# Side-chain swaps in a nanobody against a divalent cation tolerance protein

A loop tryptophan was the most distinctive residue of the site on this target, a divalent cation tolerance protein from Pseudonocardiaceae. The site also took in helices and strands bearing several glutamates. All structures and binding effects described here were computed, not measured.

Target sequence: MVVHLLVTTTTPNRESGANLATSALSAHLAATSQLIGPLDSFFWHLGENGTGEEWNVTFKTTDARYAELEAHIVENHPWKKPEVTAVEIVRGTDAYLRWVEEATTDRSSSG

Starting nanobody: EVQLVESGGGVVQPGGSLRLSCVASRIDDDGDGRAWYRQTPGNQRDWLATINANDKTQYADSVKGRFTVSRDNAKNTVYLQMNSLRPEDTALYYCRDGRANYWGQGTLVTVSS

Predicted structure:
Amino acid sequence: MVVHLLVTTTTPNRESGANLATSALSAHLAATSQLIGPLDSFFWHLGENGTGEEWNVTFKTTDARYAELEAHIVENHPWKKPEVTAVEIVRGTDAYLRWVEEATTDRSSSG
Amino acid sequence: EVQLVESGGGVVQPGGSLRLSCVASRIDDDGDGRAWYRQTPGNQRDWLATINANDKTQYADSVKGRFTVSRDNAKNTVYLQMNSLRPEDTALYYCRDGRANYWGQGTLVTVSS
Repeated sequence: MVVHLLVTTTTPNRESGANLATSALSAHLAATSQLIGPLDSFFWHLGENGTGEEWNVTFKTTDARYAELEAHIVENHPWKKPEVTAVEIVRGTDAYLRWVEEATTDRSSSG
Repeated sequence: EVQLVESGGGVVQPGGSLRLSCVASRIDDDGDGRAWYRQTPGNQRDWLATINANDKTQYADSVKGRFTVSRDNAKNTVYLQMNSLRPEDTALYYCRDGRANYWGQGTLVTVSS
């Protein structure tokens, strides 16, 4: 059974988010990506309340590609320890979910 | 808390070069990457370049091929080498560290004939 995932990271500027989206799609690690922002972000940082302006970047992919997508995001992310989290897409239209599978097929793994 | 100090700005003629420095008081494990921005009066800060903890670099199209970002971890310092400077590069240049809104005070670059 194919598991479909919504993967989320955040970036400090729109351009970094767009770069991650573009490169992940070019490598067939995600079928689609969306940026939402700017967002006010609040978090614990160095023992204090921190704030920042961030862009949420989402990806639709499959469990089979998640490890490579995670590694891709971490390797190219502006931050050393970025958020990379996933939630399962438990329902969707059959056509959309099949498209996510087709768009993320790793052609190189067949060799 | 992280304090950032930019330096190396000045007045230079078109076609000239400058190297900016950004020194941090400490390295934040969560935000070890550093980015350069610039700002002209009345405008938002424009992102220029980023170097991340894995030494991966990215550049805005407007500076690609002319600007190079680099790091000296022993000095907690990130550099921006600016070559082939143009009048439109005149701006206040800022360094940003990590996730939180840690900004330096900026260093002024003026490119004029």

Numbering runs sequentially along each chain rather than following an antibody scheme. Every swap was in one of the binder's recognition loops, CDR1 to CDR3.

## Mutant 1

Asp28 to Phe in CDR1 was paired with Tyr102 to Ser in CDR3. Asp28 had hydrogen-bonded to target His45 and rested against target Leu46, while Tyr102 lay against the same histidine. For this mutant, predicted affinity fell far below that of the starting design. No reliable binding pose emerged, possibly because both partners of the histidine changed together.

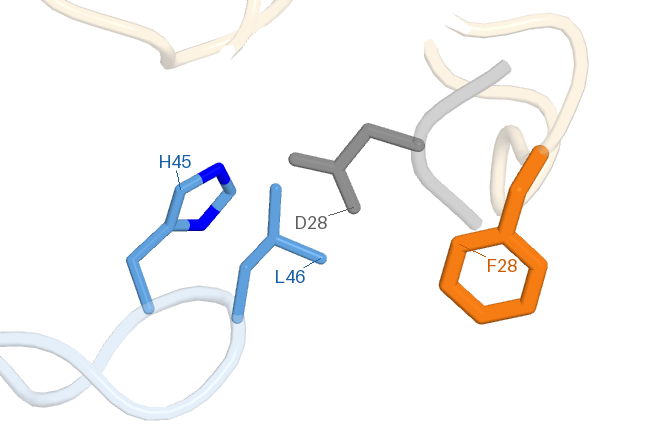
Asp28 to Phe, overlaid on the earlier pose near target His45 and Leu46, with the old side chain gray, the new orange and target residues blue. The close-ups each come from a single predicted structure, whose polar contacts are dashed; the text counts only contacts that most of the models share.

## Mutant 2

Arg26 to Gln in CDR1 came with Arg99 to Asn in CDR3. Arg26 had only grazed target Leu46, whereas Arg99 lay against target Phe43 and Trp79, hydrogen-bonded to target Ser41 and formed a salt bridge with target Glu54. The swaps severely impaired predicted binding, and the binder could not be placed with confidence. Asparagine probably lacked the reach and charge for this aromatic, acidic patch.

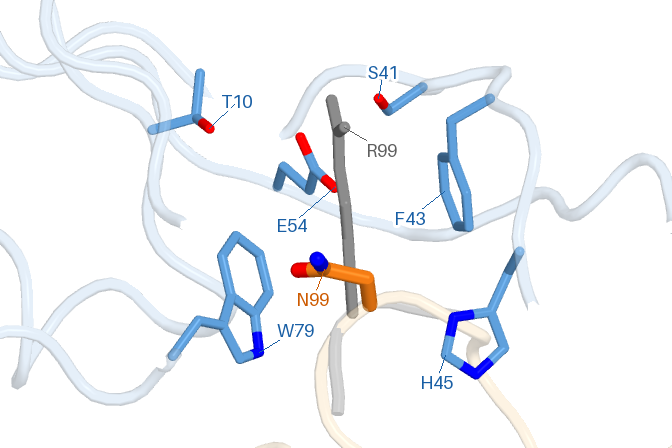
Arg99 to Asn near target Ser41, Phe43, Glu54 and Trp79.

## Mutant 3

Arg26 to Ile was combined with Asn54 to Tyr in CDR2, where the asparagine had hydrogen-bonded to the backbone and side chain of target Glu75. The modelled interaction was about as strong as before, and the starting design was retained. Tyr54 leaned on target Val74 and Glu75, perhaps offsetting the lost hydrogen bonds, while Ile26 found no stable partner.

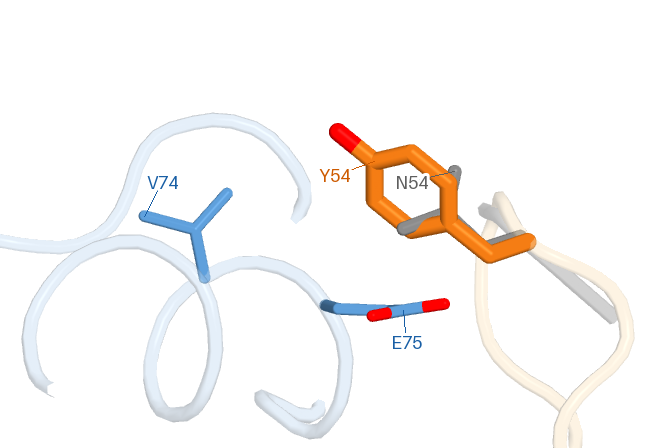
Asn54 to Tyr beside target Val74 and Glu75.

## Mutant 4

Gly98 to Ala and Asn101 to Ser altered CDR3 residues whose backbones had hydrogen-bonded to target Trp79 and Thr51, respectively. Predicted affinity fell. Ala98 kept its bond and touched target Pro78, and Ser101 still bonded to the threonine, though no longer backbone to backbone. Binder Arg99 lost its packing against target Phe43 and Glu54, suggesting that the loop had shifted.

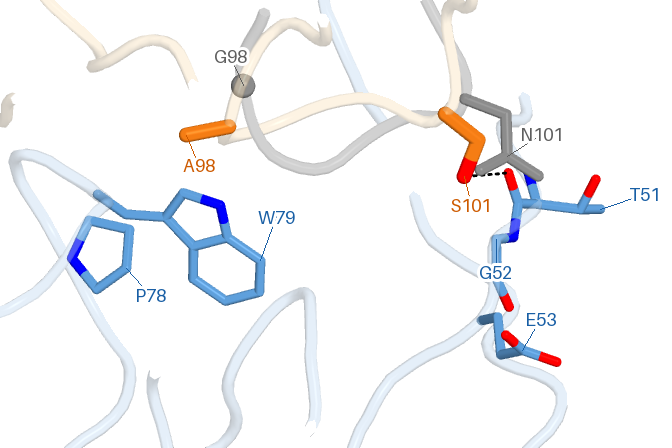
Gly98 to Ala and Asn101 to Ser with target Thr51, Pro78 and Trp79.

## Mutant 5

Ala53 to Ser changed a CDR2 contact with target Lys80, and Asn101 to Asp changed the backbone partner of target Thr51. Together they had little effect on computed binding and were not kept. Ser53 only brushed the lysine. Asp101 preserved the backbone pairing, plausibly because aspartate resembles asparagine in shape.

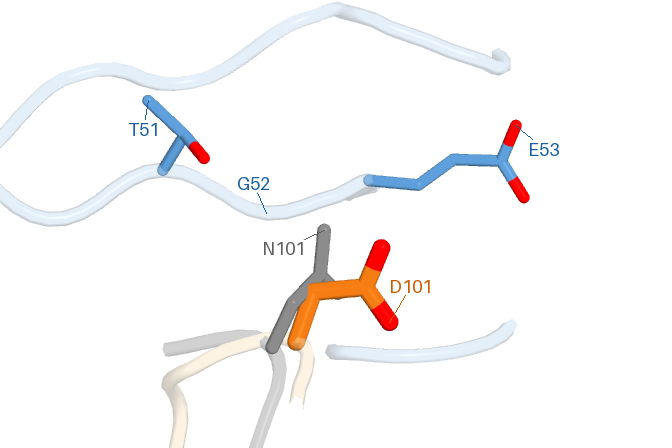
Asn101 to Asp along target Thr51, Gly52 and Glu53.

## Mutant 6

Ala100 to Asp and Asn101 to Arg added charges to CDR3. Ala100 had sat against target Phe43 and His45, and Asn101 had paired with target Thr51. Once the swaps were made, the predicted interaction weakened. Asp100 held no lasting contact, Arg101 traded the backbone pairing for target Phe43, and binder Arg99 lost its salt bridge. A carboxylate probably suited the aromatic surface poorly, and the new arginine may have displaced Arg99.

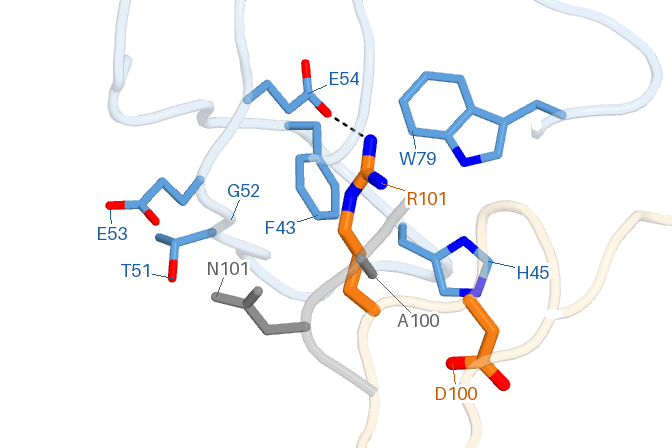
Ala100 to Asp and Asn101 to Arg near target Phe43, His45, Thr51 and Glu54.

## Mutant 7

Asp30 to Met in CDR1 accompanied Arg99 to Ser. Asp30 had skimmed target Trp79, Lys80 and Lys81, while Arg99 occupied the aromatic, acidic patch. Predicted affinity dropped steeply, and no dependable pose was found. The likelier cause was serine, which is too small to span that patch and cannot form a salt bridge.

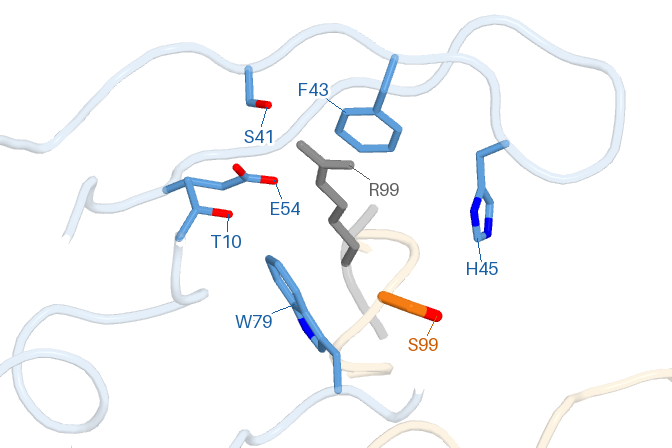
Arg99 to Ser, overlaid on the earlier pose near target Phe43, Glu54 and Trp79.

## Mutant 8

Lys56 to Ile in CDR2 was joined by Ala100 to Pro. Lys56 had formed a salt bridge with target Glu75, and Ala100 had touched target Phe43 and His45. The pair improved predicted binding, making this the best design so far. Ile56 settled against target Glu75 and Asn76, and Pro100 kept the aromatic contacts. Proline may have stiffened CDR3 while nonpolar packing replaced the salt bridge, but neither swap was tested alone.

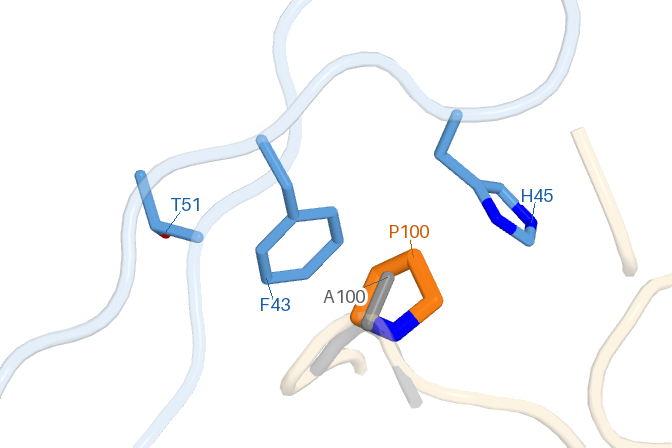
Ala100 to Pro with target Phe43, His45 and Thr51.

## Mutant 9

Gly31 to Arg in CDR1 and Arg99 to Asn were made in this new background. Gly31 had lightly touched target Lys80, and Arg99 still engaged target Phe43, Glu54 and Trp79. The modelled interaction was badly undermined, leaving no trustworthy pose. An arginine added in CDR1 apparently could not replace the one removed from CDR3.

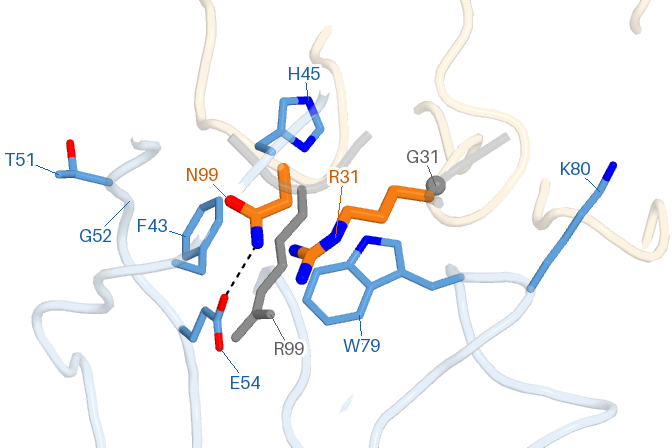
Gly31 to Arg and Arg99 to Asn with target Phe43, Glu54, Trp79 and Lys80.

## Mutant 10

Arg96 to Lys and Asn101 to Asp both lay in CDR3. Arg96 had grazed target Pro12, while Asn101 paired with target Thr51 and rested on target Gly52. Predicted affinity rose, and both swaps were carried forward. Lys96 remained marginal, whereas Asp101 kept the old contacts and added a hydrogen bond to the backbone of target Glu53. That bond may have helped, but aspartate had brought no net gain in mutant 5, so the accompanying residues probably mattered.

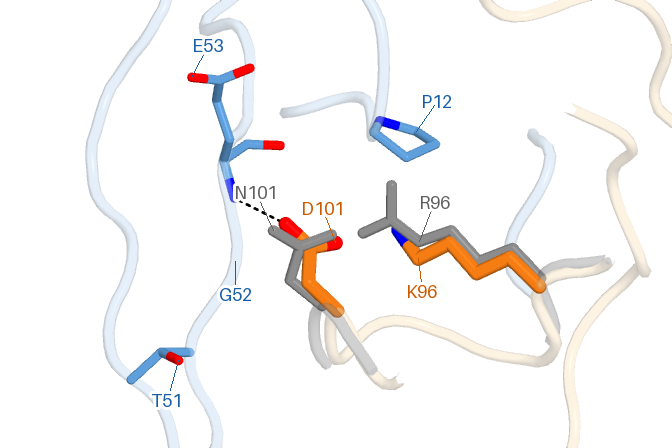
Arg96 to Lys and Asn101 to Asp with target Pro12, Thr51, Gly52 and Glu53.

## Mutant 11

Asp32 to Phe in CDR1 came with Asp101 to Gln. Asp32 had touched target Trp79 and hydrogen-bonded to the backbone of target Lys80, while Asp101 lay along target Thr51 to Glu53. The swaps greatly impaired computed binding. Phe32 made no persistent contact, and Gln101 lost the Thr51 pairing while keeping its other contacts. Both loops seem to have lost a hold on the target's backbone.

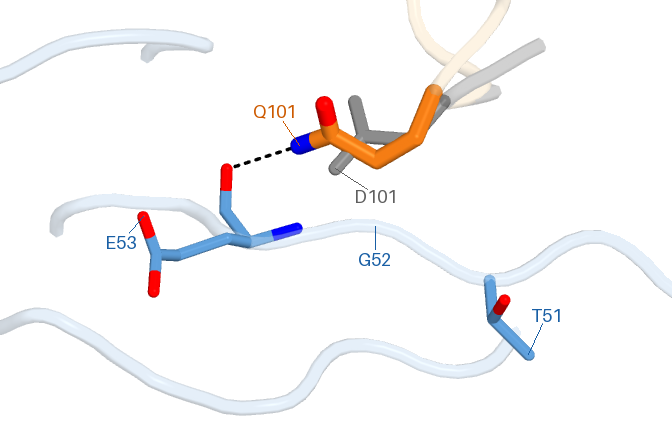
Asp101 to Gln beside target Thr51, Gly52 and Glu53.

## Mutant 12

Asp28 to Ser and Gly31 to Ser changed CDR1 residues that had rested on target Leu46 and brushed target Lys80, respectively. The predicted interaction stayed much as in the best design so far, which was retained. Ser28 lost the leucine contact, suggesting that it contributed little, and Ser31 remained at the fringe.

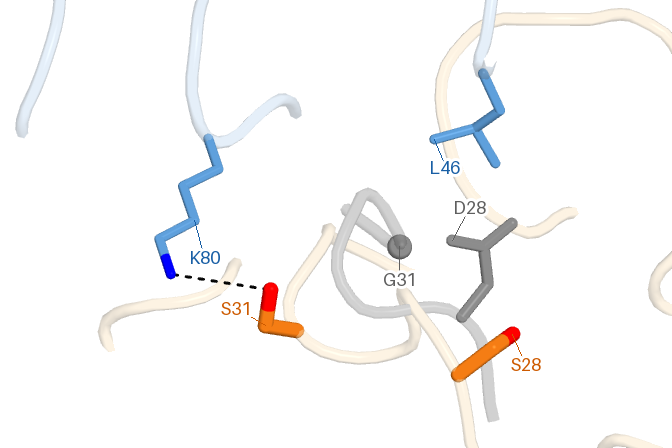
Asp28 to Ser and Gly31 to Ser near target Leu46 and Lys80.

## Mutant 13

Asp30 to Arg was tried with Gly31 to Ser. Asp30 had no regular partner, and Gly31 just reached target Lys80. Predicted affinity stayed level, and neither swap was kept. Arg30 also stayed clear of the target, which probably explained why the charge reversal was tolerated.

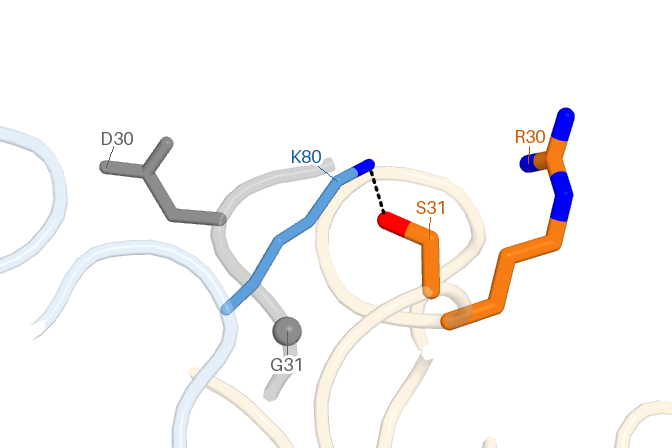
Asp30 to Arg and Gly31 to Ser near target Lys80, with the old binder overlaid on the new pose.

## Mutant 14

Asp30 to Pro was paired with Asp32 to Glu. Of the old residues, only Asp32 had steady contacts, with target Trp79 and the backbone of target Lys80. The swaps improved predicted binding and gave a new best design so far. Glu32 kept those contacts and also packed against the lysine, which gained a salt bridge from binder Asp29. Pro30 had no stable contact but may have shaped the loop, while glutamate supplied extra reach.

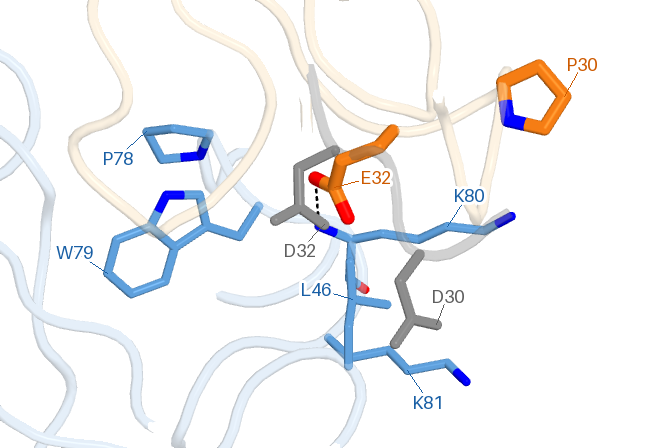
Asp30 to Pro and Asp32 to Glu near target Pro78, Trp79 and Lys80.

## Mutant 15

Asp29 to Glu and Gly33 to Asp followed in CDR1. Asp29 had formed the salt bridge with target Lys80, and Gly33 had skimmed target Pro78. With these swaps, the modelled interaction weakened. Glu29 left the lysine for target Leu46, while Asp33 touched target Trp79 and took over the bond from binder Glu32 to the lysine's backbone. The new contacts apparently did not repay the looser grip on that lysine.

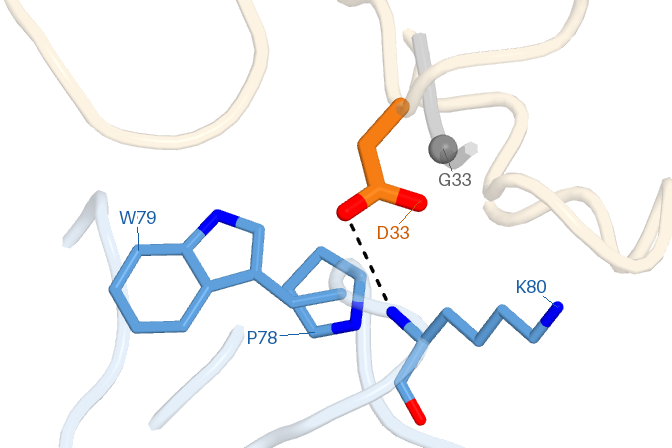
Gly33 to Asp beside target Pro78, Trp79 and Lys80.

## Mutant 16

Arg99 to Ile was combined with Tyr102 to Thr. Arg99 had engaged target Phe43, Glu54 and Trp79, whereas Tyr102 by now scarcely reached target His45. Predicted affinity fell sharply, with no convincing pose. Isoleucine's nonpolar bulk was probably no substitute for arginine's flat, charged tip.

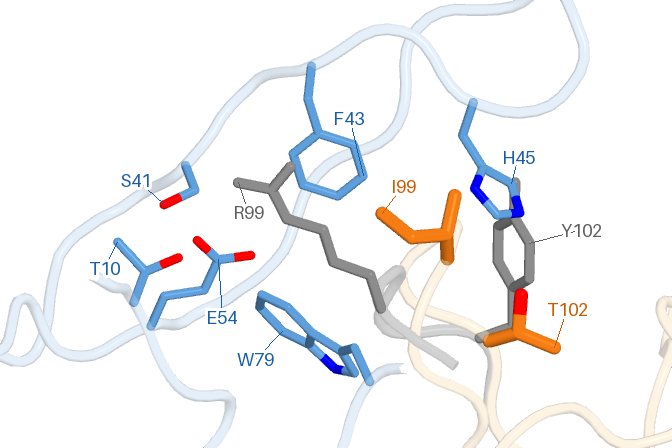
Arg99 to Ile and Tyr102 to Thr, overlaid on the earlier pose near target Phe43, His45, Glu54 and Trp79.

## Mutant 17

Asn54 to Thr accompanied Lys96 to Leu. Asn54 had hydrogen-bonded to the backbone of target Glu75, and Lys96 had grazed target Pro12. The pair severely impaired predicted binding. Thr54 kept the bond, but Leu96 had no steady partner and binder Pro100 lost its contacts with target Phe43 and His45. CDR3 may have moved, since the swapped residues' own contacts did not explain so large a drop.

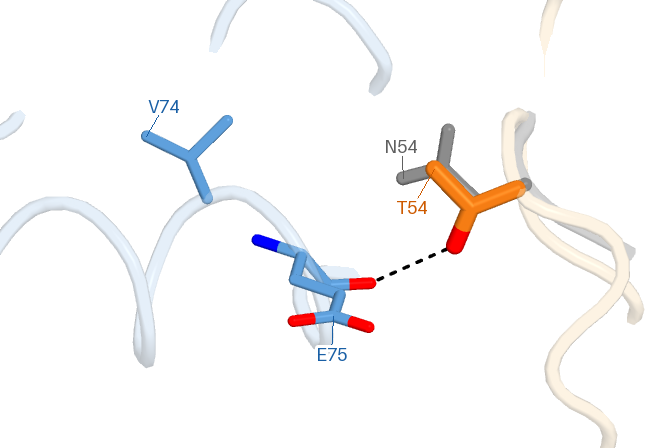
Asn54 to Thr beside target Val74 and Glu75.

## What this target wants from a binder

The best design overall was mutant 14, predicted to bind far better than the start. It carried Asp30 to Pro, Asp32 to Glu, Lys56 to Ile, Arg96 to Lys, Ala100 to Pro and Asn101 to Asp.

Final nanobody: EVQLVESGGGVVQPGGSLRLSCVASRIDDPGEGRAWYRQTPGNQRDWLATINANDITQYADSVKGRFTVSRDNAKNTVYLQMNSLRPEDTALYYCKDGRPDYWGQGTLVTVSS

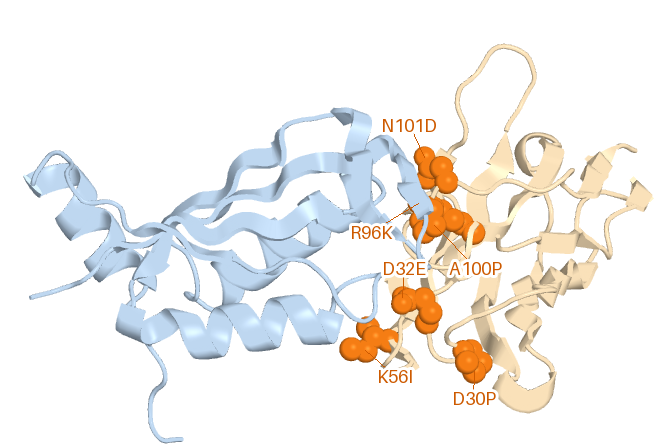
The final complex, with the target pale blue, the binder pale orange and the changed side chains as orange spheres.

Because swaps came in pairs, preferences at single positions remain inferences. The predictions most consistently favored binder Arg99, set against target Phe43 and Trp79 and paired with target Glu54. Beside it they favored a compact nonpolar residue such as proline at 100, and aspartate or asparagine at 101 to preserve backbone pairing with target Thr51.

In CDR1 they favored acidic Asp29 and Glu32 around target Lys80, while positions 30 and 31 were more permissive. In CDR2, Ile56 packed against target Glu75, and Asn52 and Asn54 hydrogen-bonded to its backbone. Framework Tyr37 and Trp47 met target Asn13 but were never varied.

Above all, the predictions argued against replacing Arg99. They also disfavored mutants with aspartate at 100, long side chains at 101, phenylalanine at 32, leucine at 96, or Glu29 together with Asp33.